Student: The target is the Transcription regulator PadR N-terminal domain-containing protein, from bacteria, and the binder is a nanobody. Residues are numbered straight along each chain.
Target sequence: MIKTNLSYYENWIVQARKGLLELMILNRLNKKGECYGYELVKELIAIPGSGLSEGTVYPLLSRLRVQGLVKTSLKESDEGPARKYYSLTGSGEETLNLMNEYWKTLISAE
Starting nanobody: EVQLVESGGGLVQPGGSLRLSCAASGRTSGIDLVGWFRQAPGKGRELVASIDVETGSTYYPDSVEGRFTISRDNAKRMVYLQMNSLRAEDTAVYYCAAYVLGGGGREKTYWGQGTQVTVSS

In silico complex, binder last:
């Protein structure tokens, strides 16, 4: 039998990562408000040990946008191209509150 | 490349309406957002409306909310800005912009040449 504990953890983290990363993105937008997308993606990729890449983060942002939890806008920059910004929708704020309360419930049940 | 041509600008009285059009041509696949910006003399260029190409979701700053409506016709590759209840402070050159997010997070914006809107008695 190959190492069962490490194999189980690897499977668990793959399954958990989608929800955890989406929760993290929504919390960051809630805390910062409107975020410049380029900087948001760079910040997420830079999280130590995350293993995140543009190939992981952009699909998550796209899913949140398609589900109506985040919205996008453009702003002129003094130099260079227009900048894409992300922010929570009202539905996104309500959903995040439910997610955070559920998470707190799970943690405090210890 | 994407080419954008605006039309529909002109002179209008306060309280009047105009409809701006933006015709897109070239390689329009990959456009993420389309926006209308305006620039008054001596001021910076500011967004007045944007539309998400995939979802159709729109965004408006407070200064135009309820008065301006962005829309699109994908079959004709057209984006429109309906401007109602126009005011003197809406006087500006209006630009259509197409935003593309490429590989590596490279942002590109294609601009039209602009169309003048003048709101005066």
């Amino acid at each position: 039998m190959i190492k069962t504990n490490l194999s189980y953890y690897e499977n668990w983290i793959v399954q958990a990562r989608k929800g955890l990363l989406e929760l993290m993105i929504l919390n960051r937008l809630n805390k910062k408000g409107e975020c410049y997308g380029y900087e948001l993606v760079k910040e997420l990729i830079a999280i130590p040990g995350s293993g995140l890449s543009e190939g992981t983060v952009y699909p998550l942002l796209s899913r949140l946008r398609v589900q109506g939890l985040v919205k996008t806008s453009l702003k002129e920059s003094d130099e260079g191209p227009a900048r894409k910004y992300y922010s929570l929708t009202g539905s996104g704020e309500e959903t995040l509150n439910l997610m955070n309360e559920y998470w707190k419930t799970l943690i405090s049940a210890e | 490349e994407v080419q954008l041509v605006e039309s529909g600008g002109g002179l209008v009285q306060p309280g009047g309406s105009l409809r701006l059009s933006c015709a897109a041509s070239g390689r329009t696949s990959g456009i993420d957002l389309v926006g209308w910006f305006r620039q008054a003399p001596g001021k910076g260029r500011e967004l007045v409306a944007s539309i998400d190409v995939e979802t159709g979701s729109t965004y408006y700053p407070d200064s135009v909310e309820g008065r301006f409506t962005i829309s699109r016709d994908n079959a004709k590759r057209m984006v429109y800005l309906q401007m109602n209840s126009l005011r003197a402070e809406d006087t500006a050159v209006y630009y259509c912009a197409a935003y593309v997010l490429g590989g590596g997070g490279r942002e590109k914006t294609y601009w039209g040449q602009g169309t003048q809107v003048t709101v005066s008695s």

Tutor: Every structure and every binding outcome we discuss is a computer's prediction, not a laboratory measurement.

Student: The first mutant has one substitution in the nanobody's CDR2, Asp52→Leu. It swaps a negative side chain for a greasy one. How does it fare?

Tutor: It is predicted to bind far worse, so the starting design stays the best design so far. Asp52 forms a salt bridge with the target's Arg65 and a hydrogen bond to its Thr72. Leu can do neither, which probably explains the fall. The model offers no trustworthy placement for Leu52.

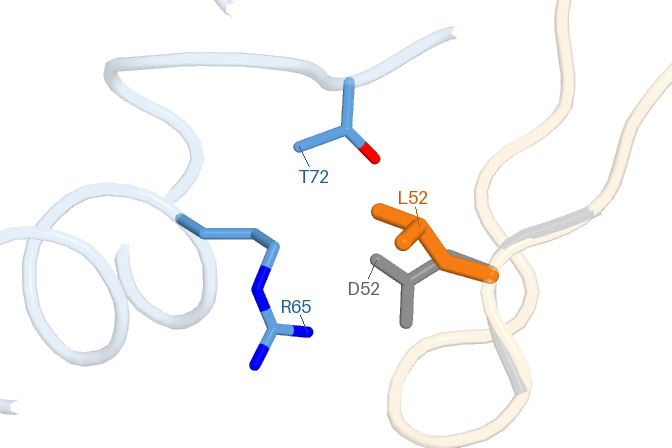
Asp52→Leu, with the old side chain gray, the new one orange and target residues Arg65 and Thr72 blue, laid onto the earlier design's pose. Throughout, dashed lines are the polar contacts of just the one model drawn; only those that persist from model to model count as bonds in the text.

Student: Back on the starting design, what about Tyr59→Thr in CDR2 together with Gly104→Arg in CDR3?

Tutor: Predicted affinity is essentially unchanged, and the pair is not carried forward. Tyr59 packs against the target's Ser73. Thr59 still touches Ser73 and adds a hydrogen bond to the backbone of the target's Thr72, which may make up for the lost ring. Residue 104 only grazes the target's Glu54, whether it is Gly or Arg.

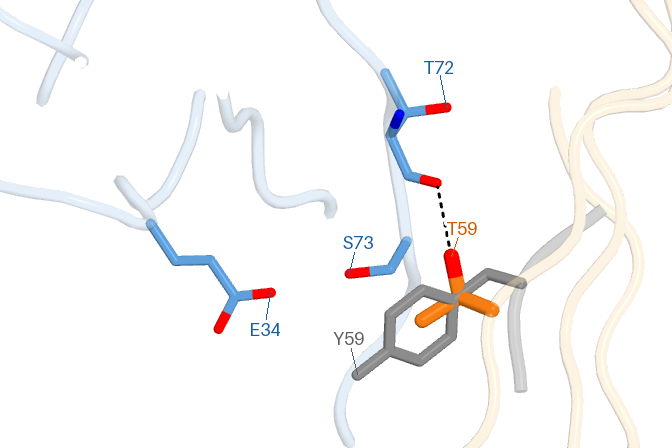
Tyr59→Thr, shown with target residues Glu34, Thr72 and Ser73.

Student: Now Leu33→Ile in CDR1, with Thr109→Met in CDR3. Both new side chains are hydrophobic.

Tutor: This mutant is computed to be strongly unfavorable, so the starting design remains the one to beat. Leu33 packs against the target's Thr72, Leu74 and Lys84. Thr109 packs on the target's Pro81 and hydrogen-bonds to the backbone of its Ala82. Met cannot make that hydrogen bond with its side chain, a possible reason, but the two effects can't be separated.

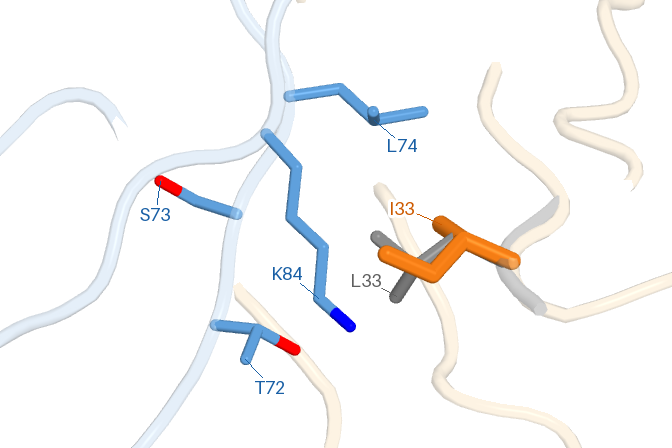
Leu33→Ile, laid onto the earlier design's pose, with target residues Thr72, Ser73, Leu74 and Lys84.

Student: What if two larger aromatics go in, Leu33→Tyr in CDR1 and Tyr99→Trp in CDR3?

Tutor: Predicted affinity falls steeply, and the mutant is dropped. Leu33 and Tyr99 both pack on the target's Leu74 and Lys84, so the substitutions alter neighboring parts of one surface. The added bulk may not fit there, though the model gives no reliable new contacts to confirm it.

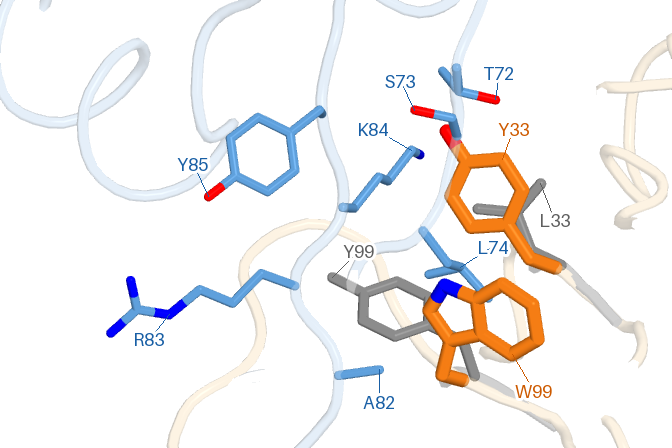
Leu33→Tyr and Tyr99→Trp, laid onto the earlier design's pose, with target residues Thr72, Ser73, Leu74, Ala82, Arg83, Lys84 and Tyr85.

Student: Next, two CDR3 substitutions on the starting design: Tyr99→Phe and Thr109→Met.

Tutor: It is predicted to bind much more weakly, and nothing carries over. Tyr99 packs on the target's Leu74, Ala82 and Lys84; Phe keeps the ring but loses the hydroxyl. Met109 again gives up a side-chain hydrogen bond to the target's Ala82 backbone. Either loss could matter, and this mutant alone can't say which.

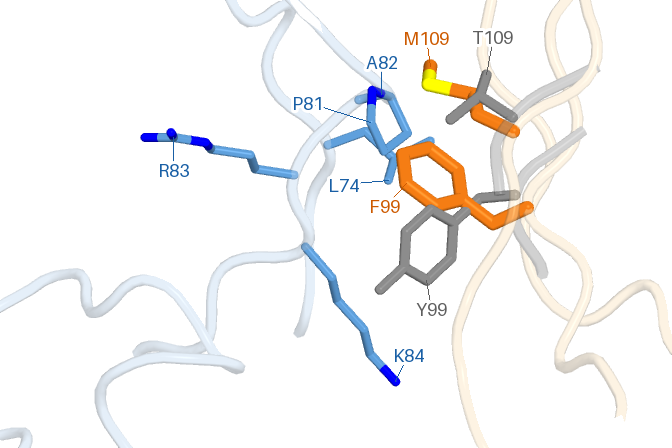
Tyr99→Phe and Thr109→Met, laid onto the earlier design's pose, with target residues Leu74, Pro81, Ala82, Arg83 and Lys84.

Student: Val is close to Thr in size. Suppose Thr55→Val in CDR2 is paired with Thr109→Val in CDR3?

Tutor: This pair, too, is predicted to bind far worse and is set aside. Thr55 packs on the target's Arg65 and Val66, contacts that need no hydroxyl. At 109 the hydroxyl does have a job, bonding to the backbone of the target's Ala82. That makes Thr109→Val the likelier culprit, but the pair doesn't prove it.

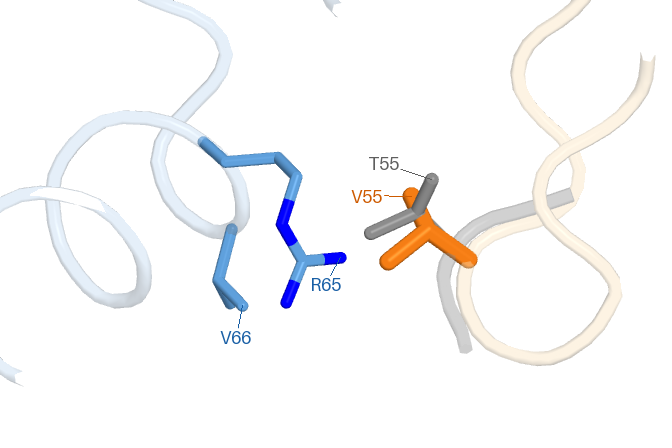
Thr55→Val, laid onto the earlier design's pose, with target residues Arg65 and Val66.

Student: And charges at the edge: Thr55→Glu in CDR2 with Gly104→Lys in CDR3?

Tutor: Computed to be highly unfavorable, so the starting design still leads. It is a surprise on paper, since residue 55 lies against the target's Arg65 and residue 104 near its Glu54, so both new charges face opposite ones. The contacts don't explain the result, and neither new side chain is placed reliably.

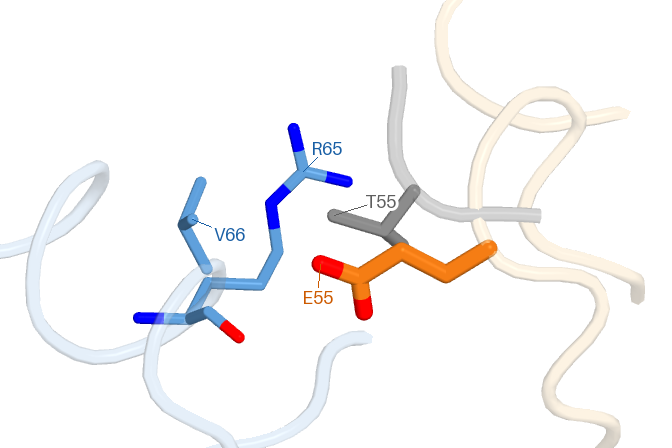
Thr55→Glu, shown with target residues Arg65 and Val66.

Student: Then Leu33→Pro in CDR1, combined with Tyr99→Trp in CDR3?

Tutor: Predicted affinity drops sharply, and the mutant is rejected. Pro is smaller than Leu and stiffens the backbone, so it may disturb the loop that brings residue 33 to the target's Thr72, Leu74 and Lys84. Trp99 arrives at the same time, so the blame can't be divided.

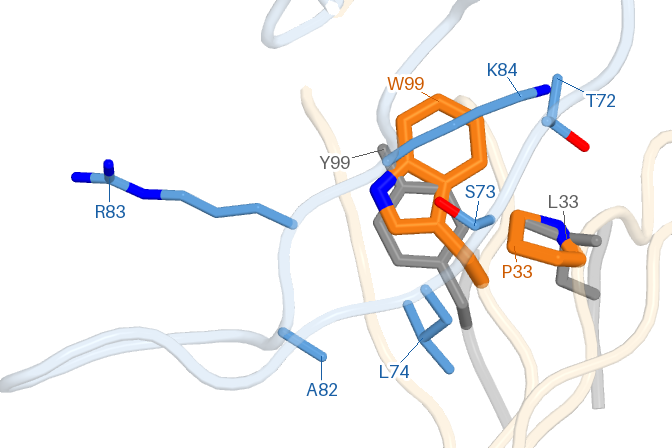
Leu33→Pro and Tyr99→Trp, shown with target residues Thr72, Ser73, Leu74, Ala82, Arg83 and Lys84.

Student: How about two tyrosines, Asp32→Tyr in CDR1 and Gly105→Tyr in CDR3?

Tutor: It is predicted to bind far worse, and the starting design is kept. Asp32 forms a salt bridge with the target's Lys84, which an uncharged Tyr cannot replace. Gly105 only skims the target's Tyr38, Glu54 and Tyr58, so a large ring there might also crowd the interface.

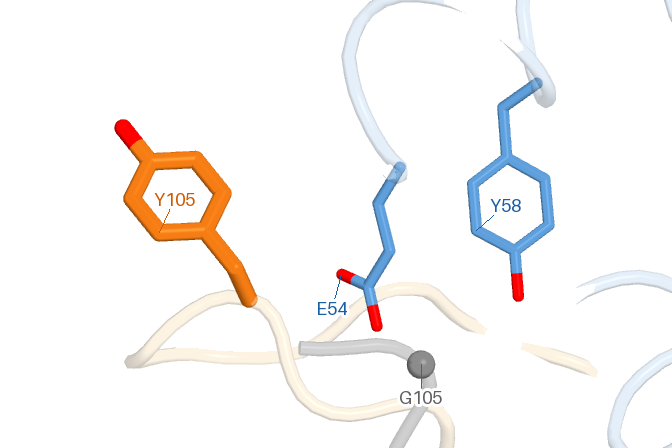
Gly105→Tyr, laid onto the earlier design's pose, with target residues Glu54 and Tyr58.

Student: Here is a single substitution in CDR1: Leu33→Phe.

Tutor: It is predicted to bind worse, a plain loss rather than a large one, and is not kept. Phe is still hydrophobic, as the spot beside the target's Thr72, Leu74 and Lys84 seems to prefer, but it is bulkier and flatter than Leu. Its shape may be the problem.

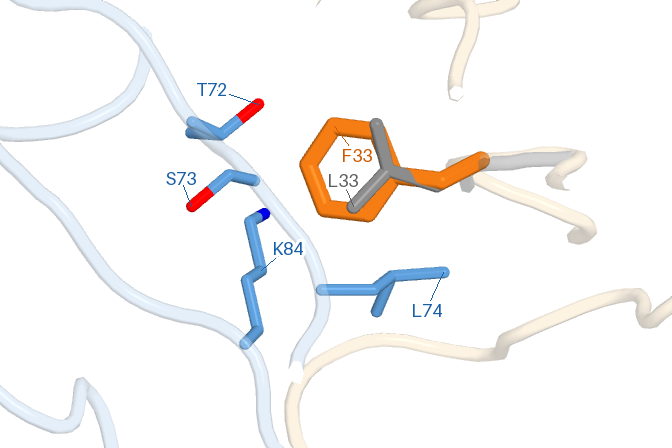
Leu33→Phe, laid onto the earlier design's pose, with target residues Thr72, Ser73, Leu74 and Lys84.

Student: Can we see Tyr99→Phe in CDR3 on its own?

Tutor: Yes, and predicted affinity decreases greatly, so Tyr99 stays. The substitution removes just one hydroxyl, so the ring alone appears not to be enough. Yet Tyr99's listed contacts, with the target's Leu74, Ala82 and Lys84, are all packing, so they don't show what the hydroxyl contributes.

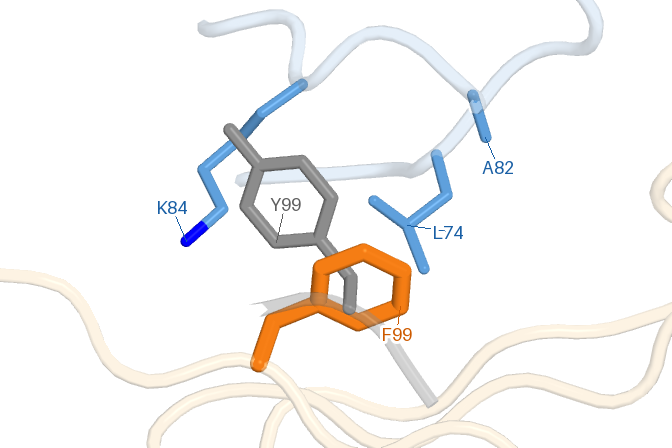
Tyr99→Phe, shown with target residues Leu74, Ala82 and Lys84.

Student: Gly35, at the end of CDR1, has no side chain. What does Gly35→Leu do?

Tutor: It is computed to be very unfavorable, and the starting design stands. Gly35 just brushes the target's Leu74. A greasy side chain might seem welcome beside another, but there is probably too little room for it.

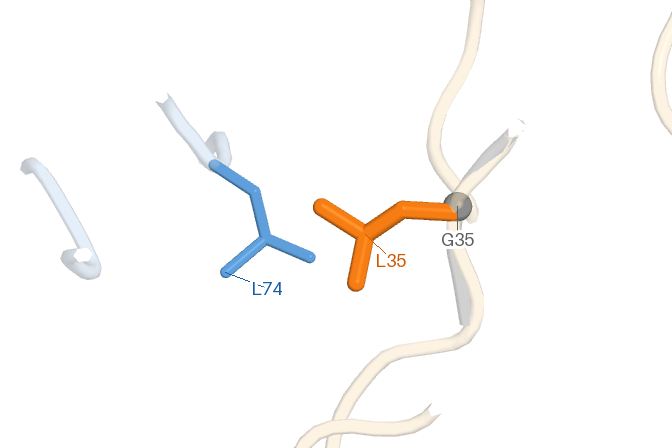
Gly35→Leu, laid onto the earlier design's pose, with target residue Leu74.

Student: Its neighbor next, Val34→Ala in CDR1, which trims a side chain.

Tutor: This one is predicted to bind better, and it becomes the best design so far. Val34 has no steady contact with the target, and Ala34 only grazes its Leu74. The change appears elsewhere: the nanobody's Ser50 now packs on the target's Leu74 and hydrogen-bonds to its backbone, while Leu47's backbone bonds to the target's Glu76. Arg45 and Trp111 lose their packing on Glu76. Perhaps the smaller side chain lets the nanobody settle slightly differently.

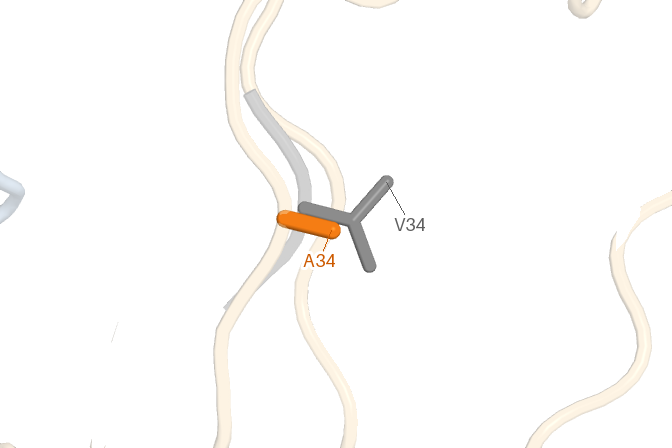
Val34→Ala, where no target residue is close enough to be drawn.

Student: So Ala34 is carried forward. On that design, what about Gly35→Thr in CDR1 with Ser50→Asp in CDR2?

Tutor: Predicted affinity falls a long way, and the Ala34 design remains the best. Ser50 has the contacts with the target's Leu74 just described, and Asp puts a negative charge beside that greasy residue. Thr35 also adds bulk where Gly had none. Either could do harm.

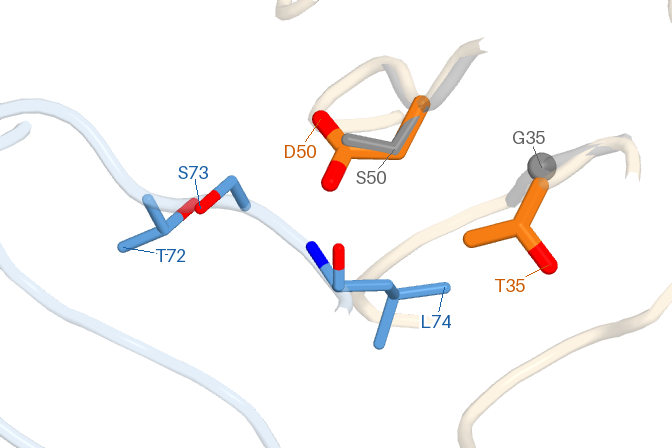
Ser50→Asp and Gly35→Thr, laid onto the earlier design's pose, with target residues Thr72, Ser73 and Leu74.

Student: Next, Ser57→His in CDR2 and Tyr99→Ile in CDR3.

Tutor: It is predicted to bind much more weakly and goes no further. Ser57 hardly meets the target's Lys71, whereas Tyr99 packs on its Leu74, Ala82 and Lys84. Ile loses both ring and hydroxyl, so it is the likelier cause, though His57 isn't cleared.

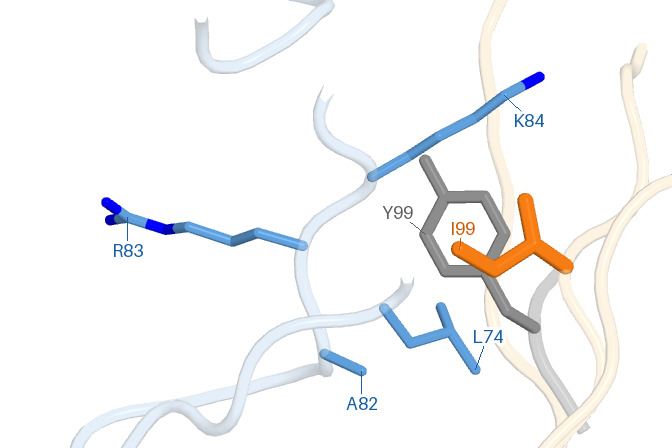
Tyr99→Ile, shown with target residues Leu74, Ala82, Arg83 and Lys84.

Student: Asp32→Trp in CDR1, alone this time?

Tutor: Predicted to bind far worse, so Asp32 stays. In the Ala34 design, its contact is a salt bridge with the target's Lys84. Trp is large and uncharged, and losing that charge pairing is the simplest explanation.

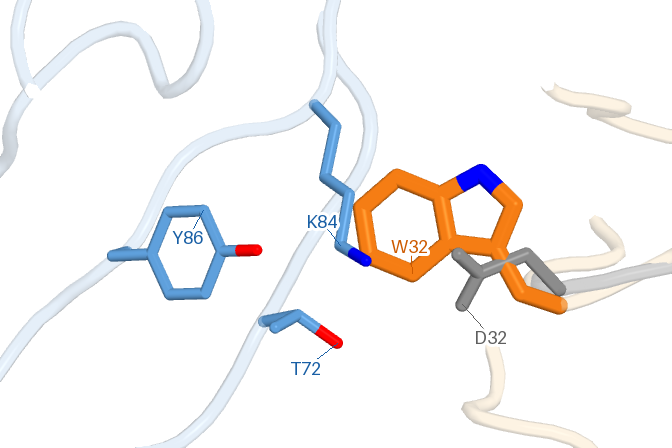
Asp32→Trp, laid onto the earlier design's pose, with target residues Thr72, Lys84 and Tyr86.

Student: And two CDR1 substitutions together, Leu33→Ser and Gly35→Val?

Tutor: They are computed to be severely unfavorable, and the Ala34 design is unchanged. Leu33 now packs on the target's Thr72, Ser73, Leu74 and Lys84, and small, polar Ser offers much less greasy surface. Val35 adds bulk beside Leu74. Their shares can't be told apart.

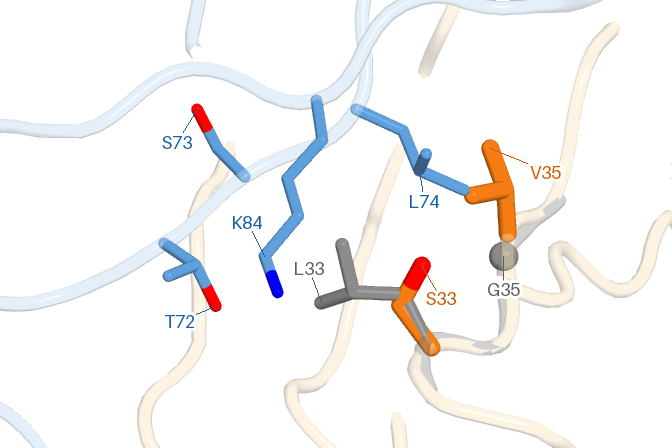
Leu33→Ser and Gly35→Val, laid onto the earlier design's pose, with target residues Thr72, Ser73, Leu74 and Lys84.

Student: Would Leu33→Thr alone be any different?

Tutor: Predicted affinity again falls heavily, and Leu33 is retained. Thr33 packs on the target's Leu74 and gains a hydrogen bond to its Lys84, but loses the packing on Thr72 and Ser73. The Ser50 and Leu47 contacts that came with Ala34 vanish too. One new polar contact seems a poor trade for that.

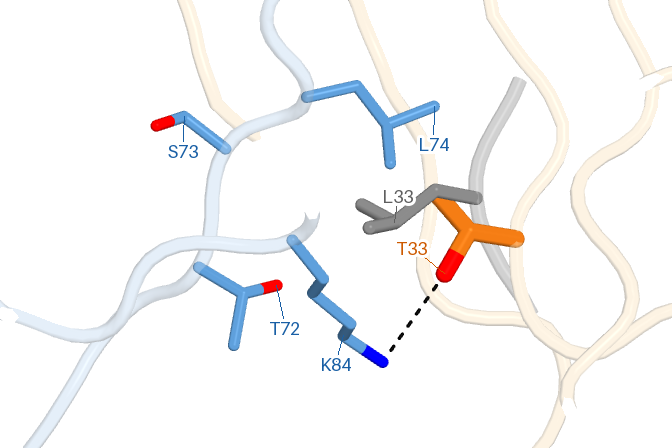
Leu33→Thr, shown with target residues Thr72, Ser73, Leu74 and Lys84.

Student: Now Thr55→Val in CDR2 returns, this time with Lys108→Leu in CDR3, on the Ala34 design.

Tutor: This mutant is predicted to bind better and replaces the Ala34 design as the best. Thr55 packs on the target's Arg65; Val55 packs on both Arg65 and Val66, a greasy match. Lys108 has no steady contact, and Leu108 only skims the target's Pro81. Val55 shows the clearer gain, but the two weren't tested apart.

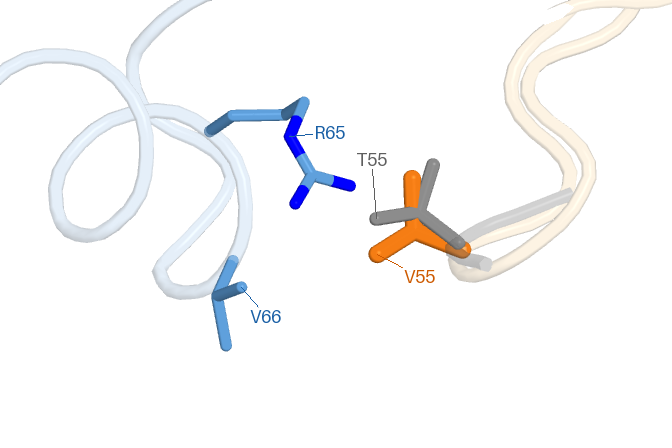
Thr55→Val, shown with target residues Arg65 and Val66.

Student: Which design finishes on top?

Tutor: That last one, carrying Val34→Ala, Thr55→Val and Lys108→Leu. It is predicted to bind far better than the start, though confidence in its modelled interface is only moderate.
Final nanobody: EVQLVESGGGLVQPGGSLRLSCAASGRTSGIDLAGWFRQAPGKGRELVASIDVEVGSTYYPDSVEGRFTISRDNAKRMVYLQMNSLRAEDTAVYYCAAYVLGGGGRELTYWGQGTQVTVSS

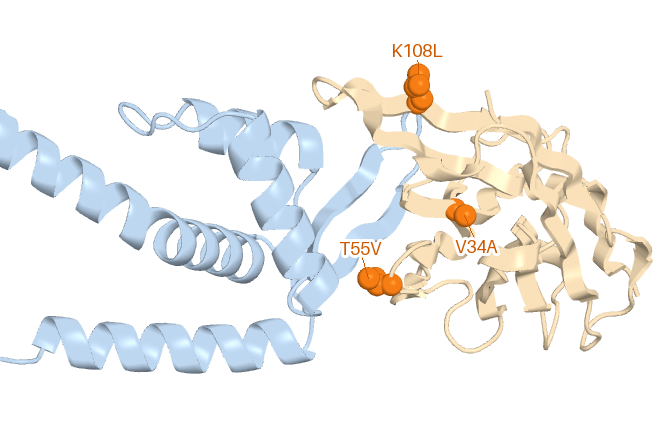
The whole final complex, with the target pale blue, the nanobody pale orange and the side chains that differ from the start as orange spheres.

Student: What does this target want from a binder, then?

Tutor: The predictions favor negative charge opposite its positive residues: Asp32 for the target's Lys84, and Asp52 for its Arg65. The nanobody's Glu54 also pairs with Arg65, but was never varied. Around the target's Leu74, they favor Leu at 33, since every replacement tried there lost, Phe least badly. They also favor Tyr at 99, where even Phe alone fails.

Small residues suit the tight places. Ala34 helps, Gly35 is best left alone, and Ser50 looks worth keeping, though Asp50 was tried only alongside Thr35. Thr109 probably matters for its hydrogen bond to the target's Ala82 backbone, but it was always changed with a partner. At 55, Val appears welcome beside Arg65 and Val66, while Glu came out badly in a pair. Position 59 seems tolerant.

What to avoid is losing the acids at 32 and 52, adding bulk at 35, or putting polar side chains at 33. A plausible new contact is not enough by itself, as Thr33 shows.